The starting design is a 116-residue nanobody set against toluene monooxygenase from a Rhodocyclaceae bacterium, or possibly one domain of that enzyme.

Target: MSAFPFISNFQGDFLLQLVVSDVNANMDEVAESAAYHSVGRRVAPQPGKIVRVRKAGEADFFPRQLKVADSGLKPMDCLEFIFANPE

Starting design: QVQLVESGGGLVQPRGSLRLSCAASGFDFPIYSMSWYRQAPGKEREMVSTIYALSGNINYSDSVKGRFTISRDNAKNTVYLHMNSLKPEDTAVYYCNAKDPDLDPWGQGTQVTVSS

Co-folded model of the target and the binder:
Amino acid sequence: MSAFPFISNFQGDFLLQLVVSDVNANMDEVAESAAYHSVGRRVAPQPGKIVRVRKAGEADFFPRQLKVADSGLKPMDCLEFIFANPE
Amino acid sequence: QVQLVESGGGLVQPRGSLRLSCAASGFDFPIYSMSWYRQAPGKEREMVSTIYALSGNINYSDSVKGRFTISRDNAKNTVYLHMNSLKPEDTAVYYCNAKDPDLDPWGQGTQVTVSS
Repeated sequence: MSAFPFISNFQGDFLLQLVVSDVNANMDEVAESAAYHSVGRRVAPQPGKIVRVRKAGEADFFPRQLKVADSGLKPMDCLEFIFANPE
Repeated sequence: QVQLVESGGGLVQPRGSLRLSCAASGFDFPIYSMSWYRQAPGKEREMVSTIYALSGNINYSDSVKGRFTISRDNAKNTVYLHMNSLKPEDTAVYYCNAKDPDLDPWGQGTQVTVSS
């Protein structure tokens, strides 16, 4: 219901994607929404990895359970999605 | 027709272990994220764990972190919940569900009872 559009810069993808999530989604759910538009398409799956989320231009990843509504993100912000080792 | 059949529940002593299974059919299982939920008598159904299909991310509720492990086998269209260090508060009917808005009916679930 409370749509949150963002620009996905997914690791390994050469296209930026407009993706719509929900302000109540946490970052794992945001990552899955972004993965839907990239993984298995232009980006190969990486078994054993997870996907972490950060705002483009920032070094630190968001905590995985942080909700969009609590993140300070604005609609149409660009987010980076990076394959990482679990833990 | 979507079908989700839970099994593997039972009566177990505290600090015991169980493995729950959820056999899925009627949809393209490998591309769907899967969750386990549970409902104790008189309480609301609550999410226990989710395994995301494409990112590979796994989420656990705080009450089960470190004790439960979700996994899936796409070749068998099955999601699992390995439950360790069981406590009386884990007593509930456990249900699986695909993260898809078209899944309205819940199956019968599988009862887990942890003796006190």

Residues are numbered sequentially along each chain, not by an antibody scheme. The binder leans mainly on CDR2, which lies against a target helix carrying D28, E29, E32, A35 and Y36 and reaches the strand residues I50 and V51 and the loop residues R64 and Q65. Target E32 takes hydrogen bonds from the backbone of binder residues 53 to 55 and from the side chains of binder S33 and S55.

All structures and effects on binding here are computed by a prediction model, not measured. Each design is compared with the working design, the best so far.

## Design 1: S55L

Problem: Binder S55, in CDR2, hydrogen-bonds to target E32 and packs against target V51. What does S55L do?

Solution: Predicted binding is sharply reduced, and the model finds no reliable pose. Leucine lacks the hydroxyl and is probably too bulky for this spot between helix and strand.

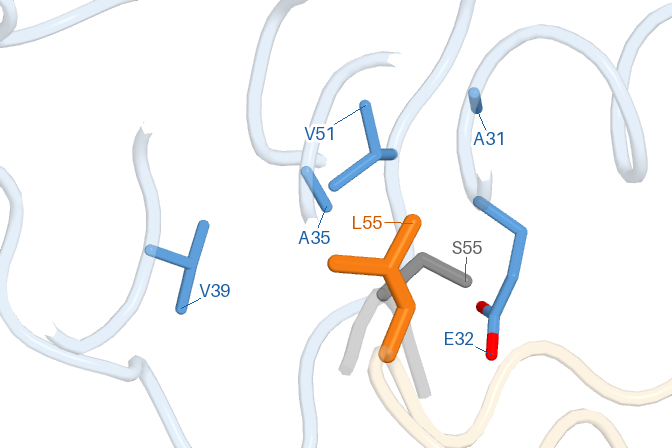
S55L beside target A31, E32, A35, V39 and V51, with the old side chain gray, the new one orange and target residues blue, as in all close-ups. Here and below, any dashes link polar atoms that lie close in one sampled model; the text follows the consensus of the predictions, so the two can differ.

## Design 2: I58S

Problem: Binder I58, in CDR2, hydrogen-bonds to target R64 through its backbone. How does I58S fare?

Solution: It scores far below the starting design, with no dependable placement. Serine has the same backbone, so the contact does not explain the loss. Isoleucine may help hold the binder's own strand in shape.

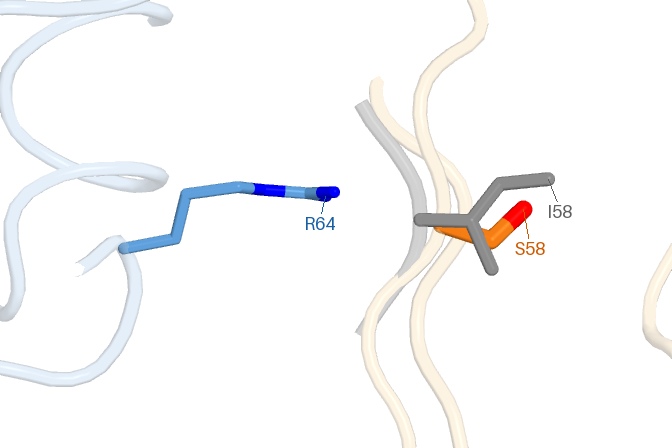
I58S laid onto the earlier pose, with target R64.

## Design 3: S33Q

Problem: Binder S33, in CDR1, hydrogen-bonds to target E32. What follows from the longer polar side chain of S33Q?

Solution: The design is much less likely to bind, by the model, and its pose is uncertain. Glutamine can donate a hydrogen bond too, but may not fit so close to E32.

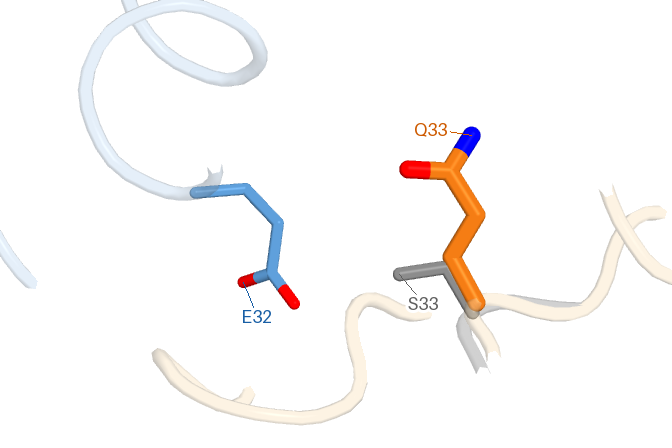
S33Q laid onto the earlier pose, with target E32.

## Design 4: N57S

Problem: Binder N57, in CDR2, hydrogen-bonds to target D28 and the backbone of target V51, and rests against D28 and I50. What is the effect of N57S?

Solution: The modelled interface deteriorates. Serine keeps the D28 contacts but loses I50 and V51, although binder S55 gains packing with target A31 and a backbone bond to V51. Asparagine's longer amide seems better able to bridge helix and strand.

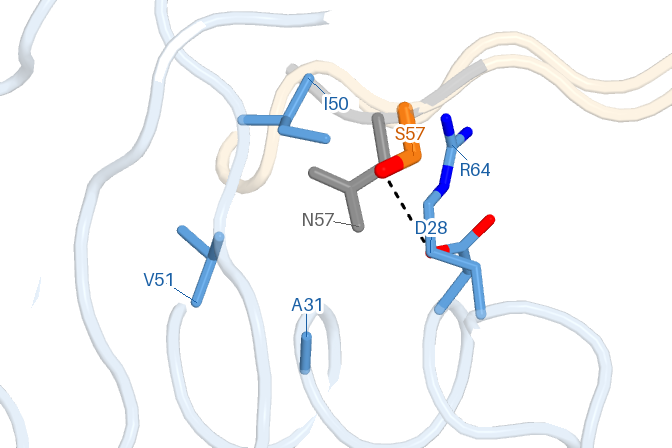
N57S with target D28, A31, I50, V51 and R64.

## Design 5: Y52R, L54F, S55A

Problem: In CDR2, Y52 lies on target D28, E29 and E32 and hydrogen-bonds to E29. L54 lies on target E32, A35 and Y36, and S55 bonds to E32. How do Y52R, L54F and S55A do together?

Solution: This is expected to be a far weaker binder, and no trustworthy pose emerges. Arginine might seem suited to the acidic patch, but the combined result cannot tell us which replacement is responsible.

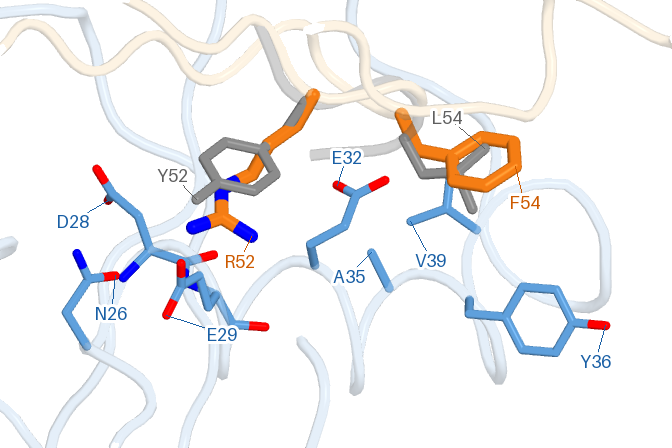
L54F and Y52R laid onto the earlier pose, with target N26, D28, E29, E32, A35, Y36 and V39.

## Design 6: L54F

Problem: Binder L54 packs against target E32, A35 and Y36, and its backbone bonds to E32. What does L54F do alone?

Solution: Predicted binding is improved, and this becomes the working design. F54 keeps the same partners, while binder N57 stops packing against target D28. The broad ring probably covers the helix surface near A35 and Y36 more fully than leucine.

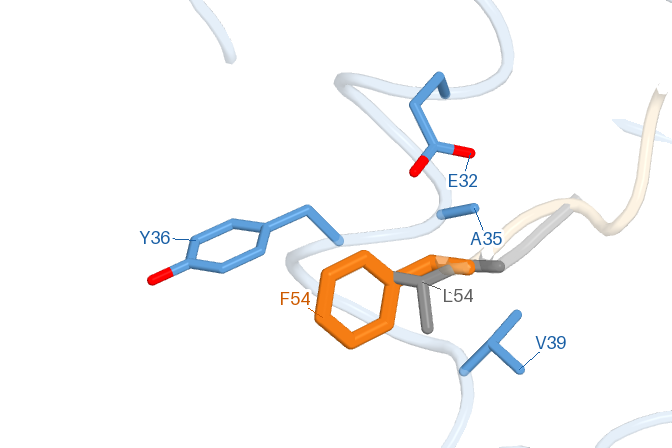
L54F with target E32, A35, Y36 and V39.

## Design 7: A53I

Problem: Binder A53, in CDR2, meets target E32 through a backbone hydrogen bond. What happens with A53I?

Solution: It scores far below the working design, and the model cannot place it with confidence. A branched side chain may disturb the loop in this particular sequence, though the contacts do not show how.

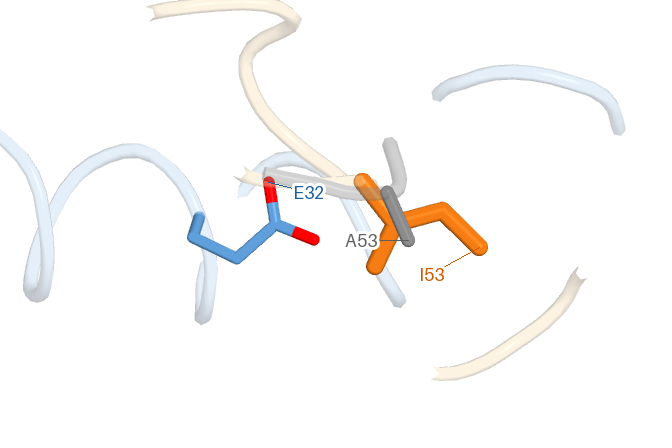
A53I laid onto the earlier pose, with target E32.

## Design 8: A53I, S55A, P101F

Problem: Binder A53 and S55 both bond to target E32, and S55 also touches V51. Binder P101, in CDR3, has no lasting target contact. What comes of combining A53I, S55A and P101F?

Solution: The modelled interface improves, and all three replacements enter the working design. I53 and A55 keep their backbone bonds to E32, A55 nestles against target A31 and V51, and F101 only grazes target Y36. Elsewhere in the binder, Y32 gains packing with E32, N57 regains it with D28, and S33 loses its bond to E32.

Alanine plausibly suits the nonpolar spot by A31 and V51, but no single replacement can take the credit. Set beside design 7, the result shows that the effect of I53 depends on the rest of the sequence.

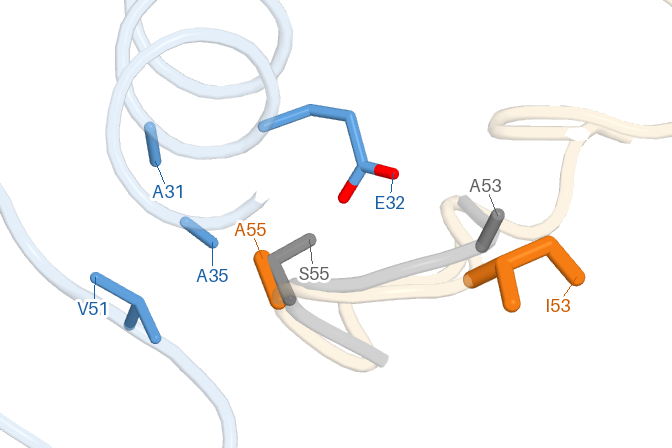
S55A and A53I with target A31, E32, A35 and V51.

## Design 9: Y52G

Problem: Binder Y52 now packs across target D28, E29 and E32. What does removing its side chain with Y52G do?

Solution: Predicted binding is greatly reduced, with no settled pose. Glycine probably leaves this stretch of helix uncovered and may also loosen CDR2.

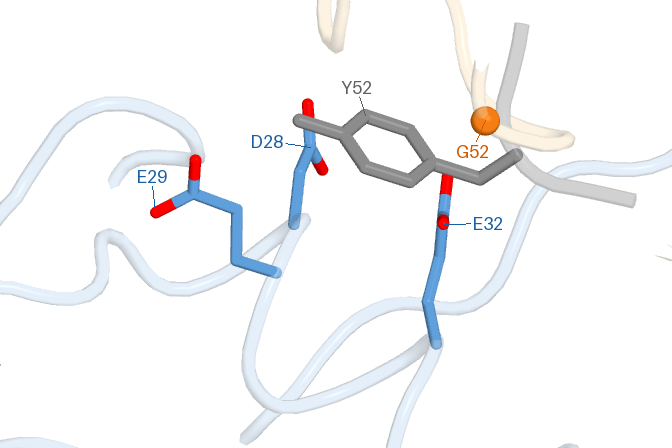
Y52G with target D28, E29 and E32.

## Design 10: Y32R

Problem: Binder Y32, in CDR1, rests against target E32 and Y36. How does Y32R compare?

Solution: It is more likely to bind, by the model, and becomes the working design. R32 packs against Y36 but not E32. Positive charge may suit the acidic helix, yet no salt bridge appears, so the contacts leave the gain unexplained.

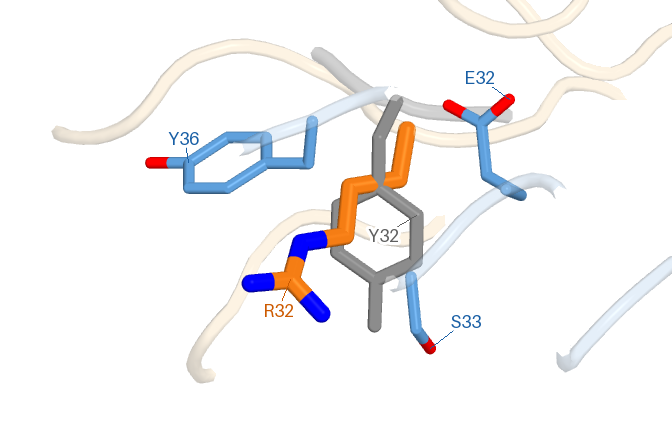
Y32R with target E32, S33 and Y36.

## Design 11: I53Y

Problem: In the working design, binder I53 only brushes target E32. What is the result of I53Y?

Solution: This is expected to be a weaker binder. Y53 makes a backbone bond to E32 and binder R32 gains packing there, neither of which accounts for the decline. The ring itself finds no target partner.

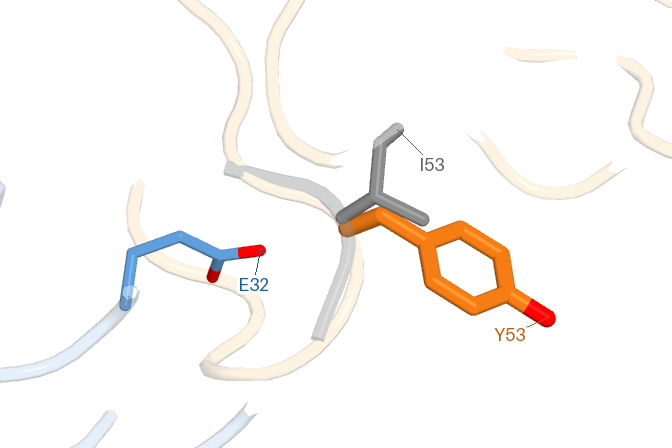
I53Y with target E32.

## Design 12: Y52N

Problem: Binder Y52 covers target D28, E29 and E32. How does the polar amide of Y52N perform there?

Solution: The modelled interface deteriorates severely, leaving no credible pose. Together with the glycine result, this suggests that the position needs a broad packing surface that a small polar group cannot supply.

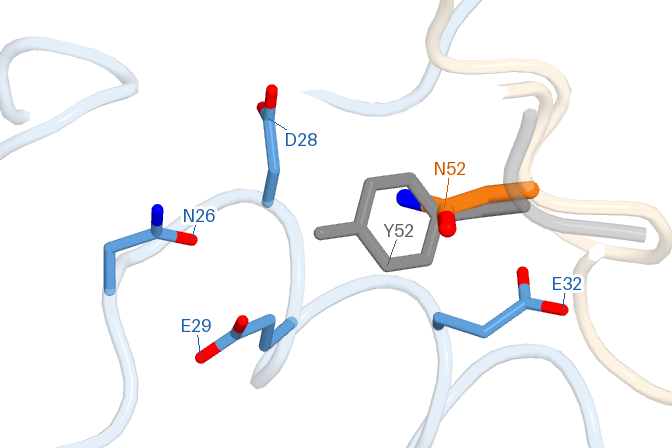
Y52N with target N26, D28, E29 and E32.

## Design 13: F54I, G56T, I58K

Problem: In CDR2, F54 lies on target E32, A35 and Y36, G56 skims E32, K49 and I50, and the I58 backbone bonds to R64. What do F54I, G56T and I58K do together?

Solution: The design scores far below the working design and has no reliable placement. Losing the ring, crowding the turn or putting lysine near target R64 could each contribute, but their effects cannot be separated.

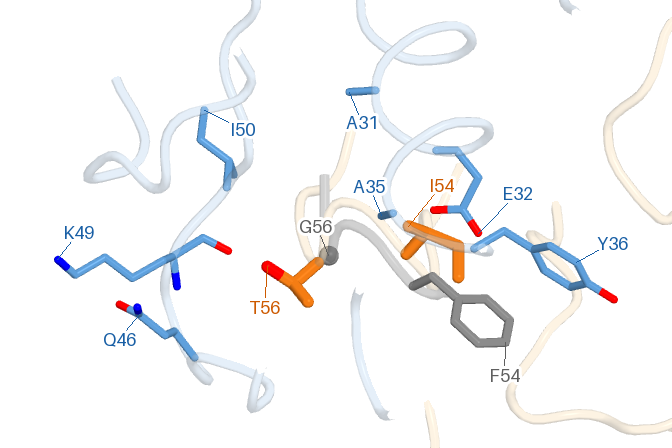
F54I and G56T laid onto the earlier pose, with target A31, E32, A35, Y36, Q46, K49 and I50.

## Design 14: Y52F

Problem: Binder Y52 sits against target D28, E29 and E32. What happens when Y52F removes its hydroxyl?

Solution: Predicted binding is essentially unchanged, and the working design keeps tyrosine. F52 packs against the same residues, which suggests that the ring does the work and the hydroxyl adds little.

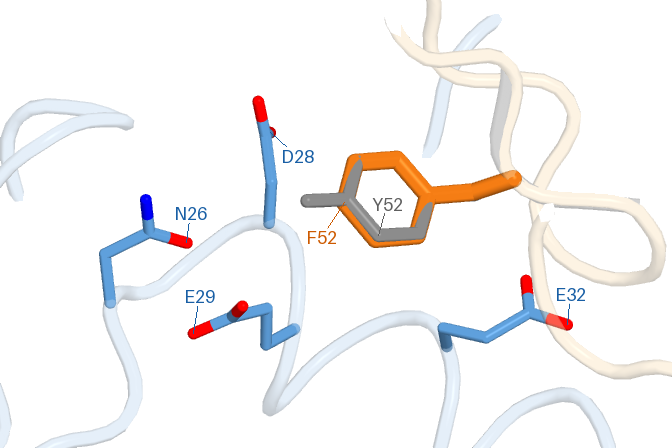
Y52F with target N26, D28, E29 and E32.

## Design 15: F54P

Problem: Binder F54 packs against target E32, A35 and Y36 and bonds to E32 through its backbone. How does F54P fare?

Solution: It is far less likely to bind, by the model. P54 still touches A35 and Y36, but proline has no backbone NH to offer E32. Binder A55 also loses its E32 bond and its packing with target A31. Binder R32 gains packing and a salt bridge with E32, apparently too little to make up for the lost backbone bonds.

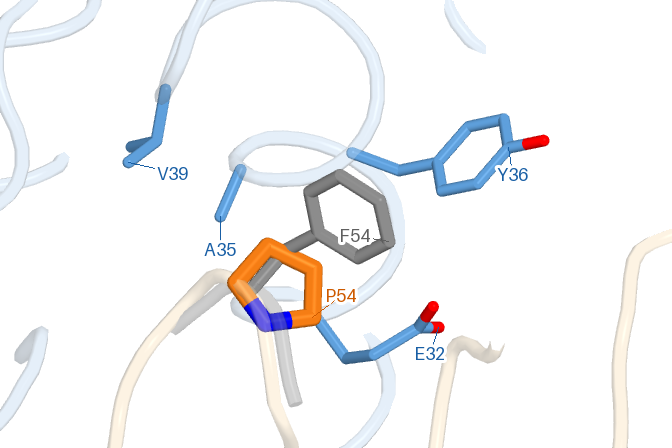
F54P with target E32, A35, Y36 and V39.

## Design 16: Y52D, F54I, A55Y

Problem: Binder Y52 and F54 cover the target helix, while A55 sits against target A31 and V51. What follows from Y52D, F54I and A55Y?

Solution: Predicted binding is heavily reduced, and the pose is unresolved. Aspartate would face acidic residues, isoleucine gives up a ring, and tyrosine may overfill the space at 55, but none can be singled out.

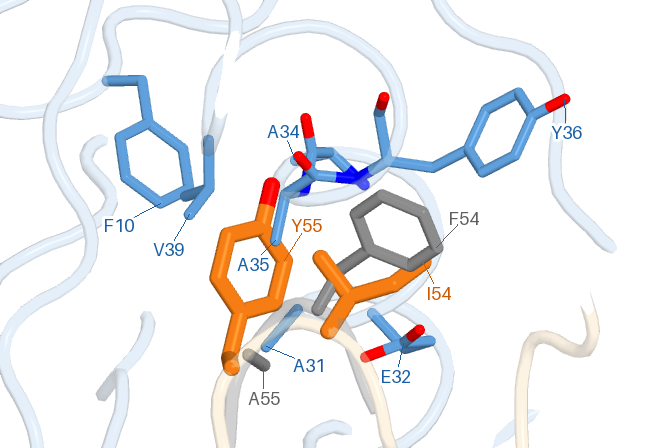
A55Y and F54I laid onto the earlier pose, with target F10, A31, E32, A34, A35, Y36 and V39.

## Design 17: G56R

Problem: Binder G56 makes only glancing contact with target E32, K49 and I50. What does G56R do?

Solution: This is expected to be a much weaker binder. R56 brushes those residues plus target P45 and Q46 without packing firmly, while binder R32 gains packing with E32. The turn may need glycine's flexibility, and positive charge near K49 may be unfavorable.

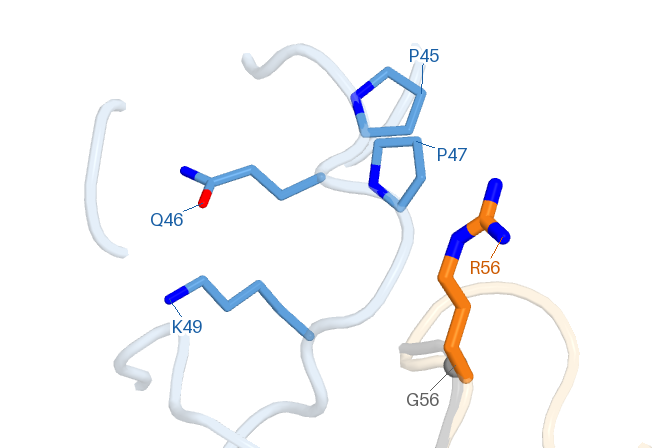
G56R with target P45, Q46, P47 and K49.

## The final design and the target's preferences

The best overall is design 10, carrying Y32R, A53I, L54F, S55A and P101F. It scores far above the starting design, and its interface is predicted with confidence.

Final design: QVQLVESGGGLVQPRGSLRLSCAASGFDFPIRSMSWYRQAPGKEREMVSTIYIFAGNINYSDSVKGRFTISRDNAKNTVYLHMNSLKPEDTAVYYCNAKDFDLDPWGQGTQVTVSS

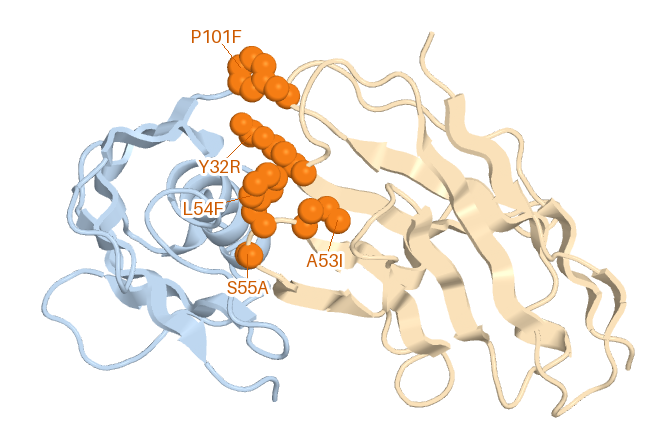
The whole final complex, with the target pale blue, the binder pale orange and the side chains that differ from the start as orange spheres.

The predictions favor a CDR2 that offers backbone hydrogen bonds to target E32 from positions 54 and 55, with aromatic rings alongside. Binder position 52 takes tyrosine or phenylalanine over target D28, E29 and E32, and position 54 does best with phenylalanine against target A35 and Y36. They also favor a small residue at 55 beside target A31 and V51, glycine at 56, asparagine at 57 to link target D28 with V51, and isoleucine at 58, whose backbone meets target R64. In CDR1, P30 and R32 rest against target Y36, with arginine preferred to tyrosine at 32. Isoleucine at 53 is favored only in company with other replacements.

The model argues against small side chains at 52, proline at 54, bulk at 55 or 56, glutamine at 33, tyrosine at 53, and serine at 57 or 58.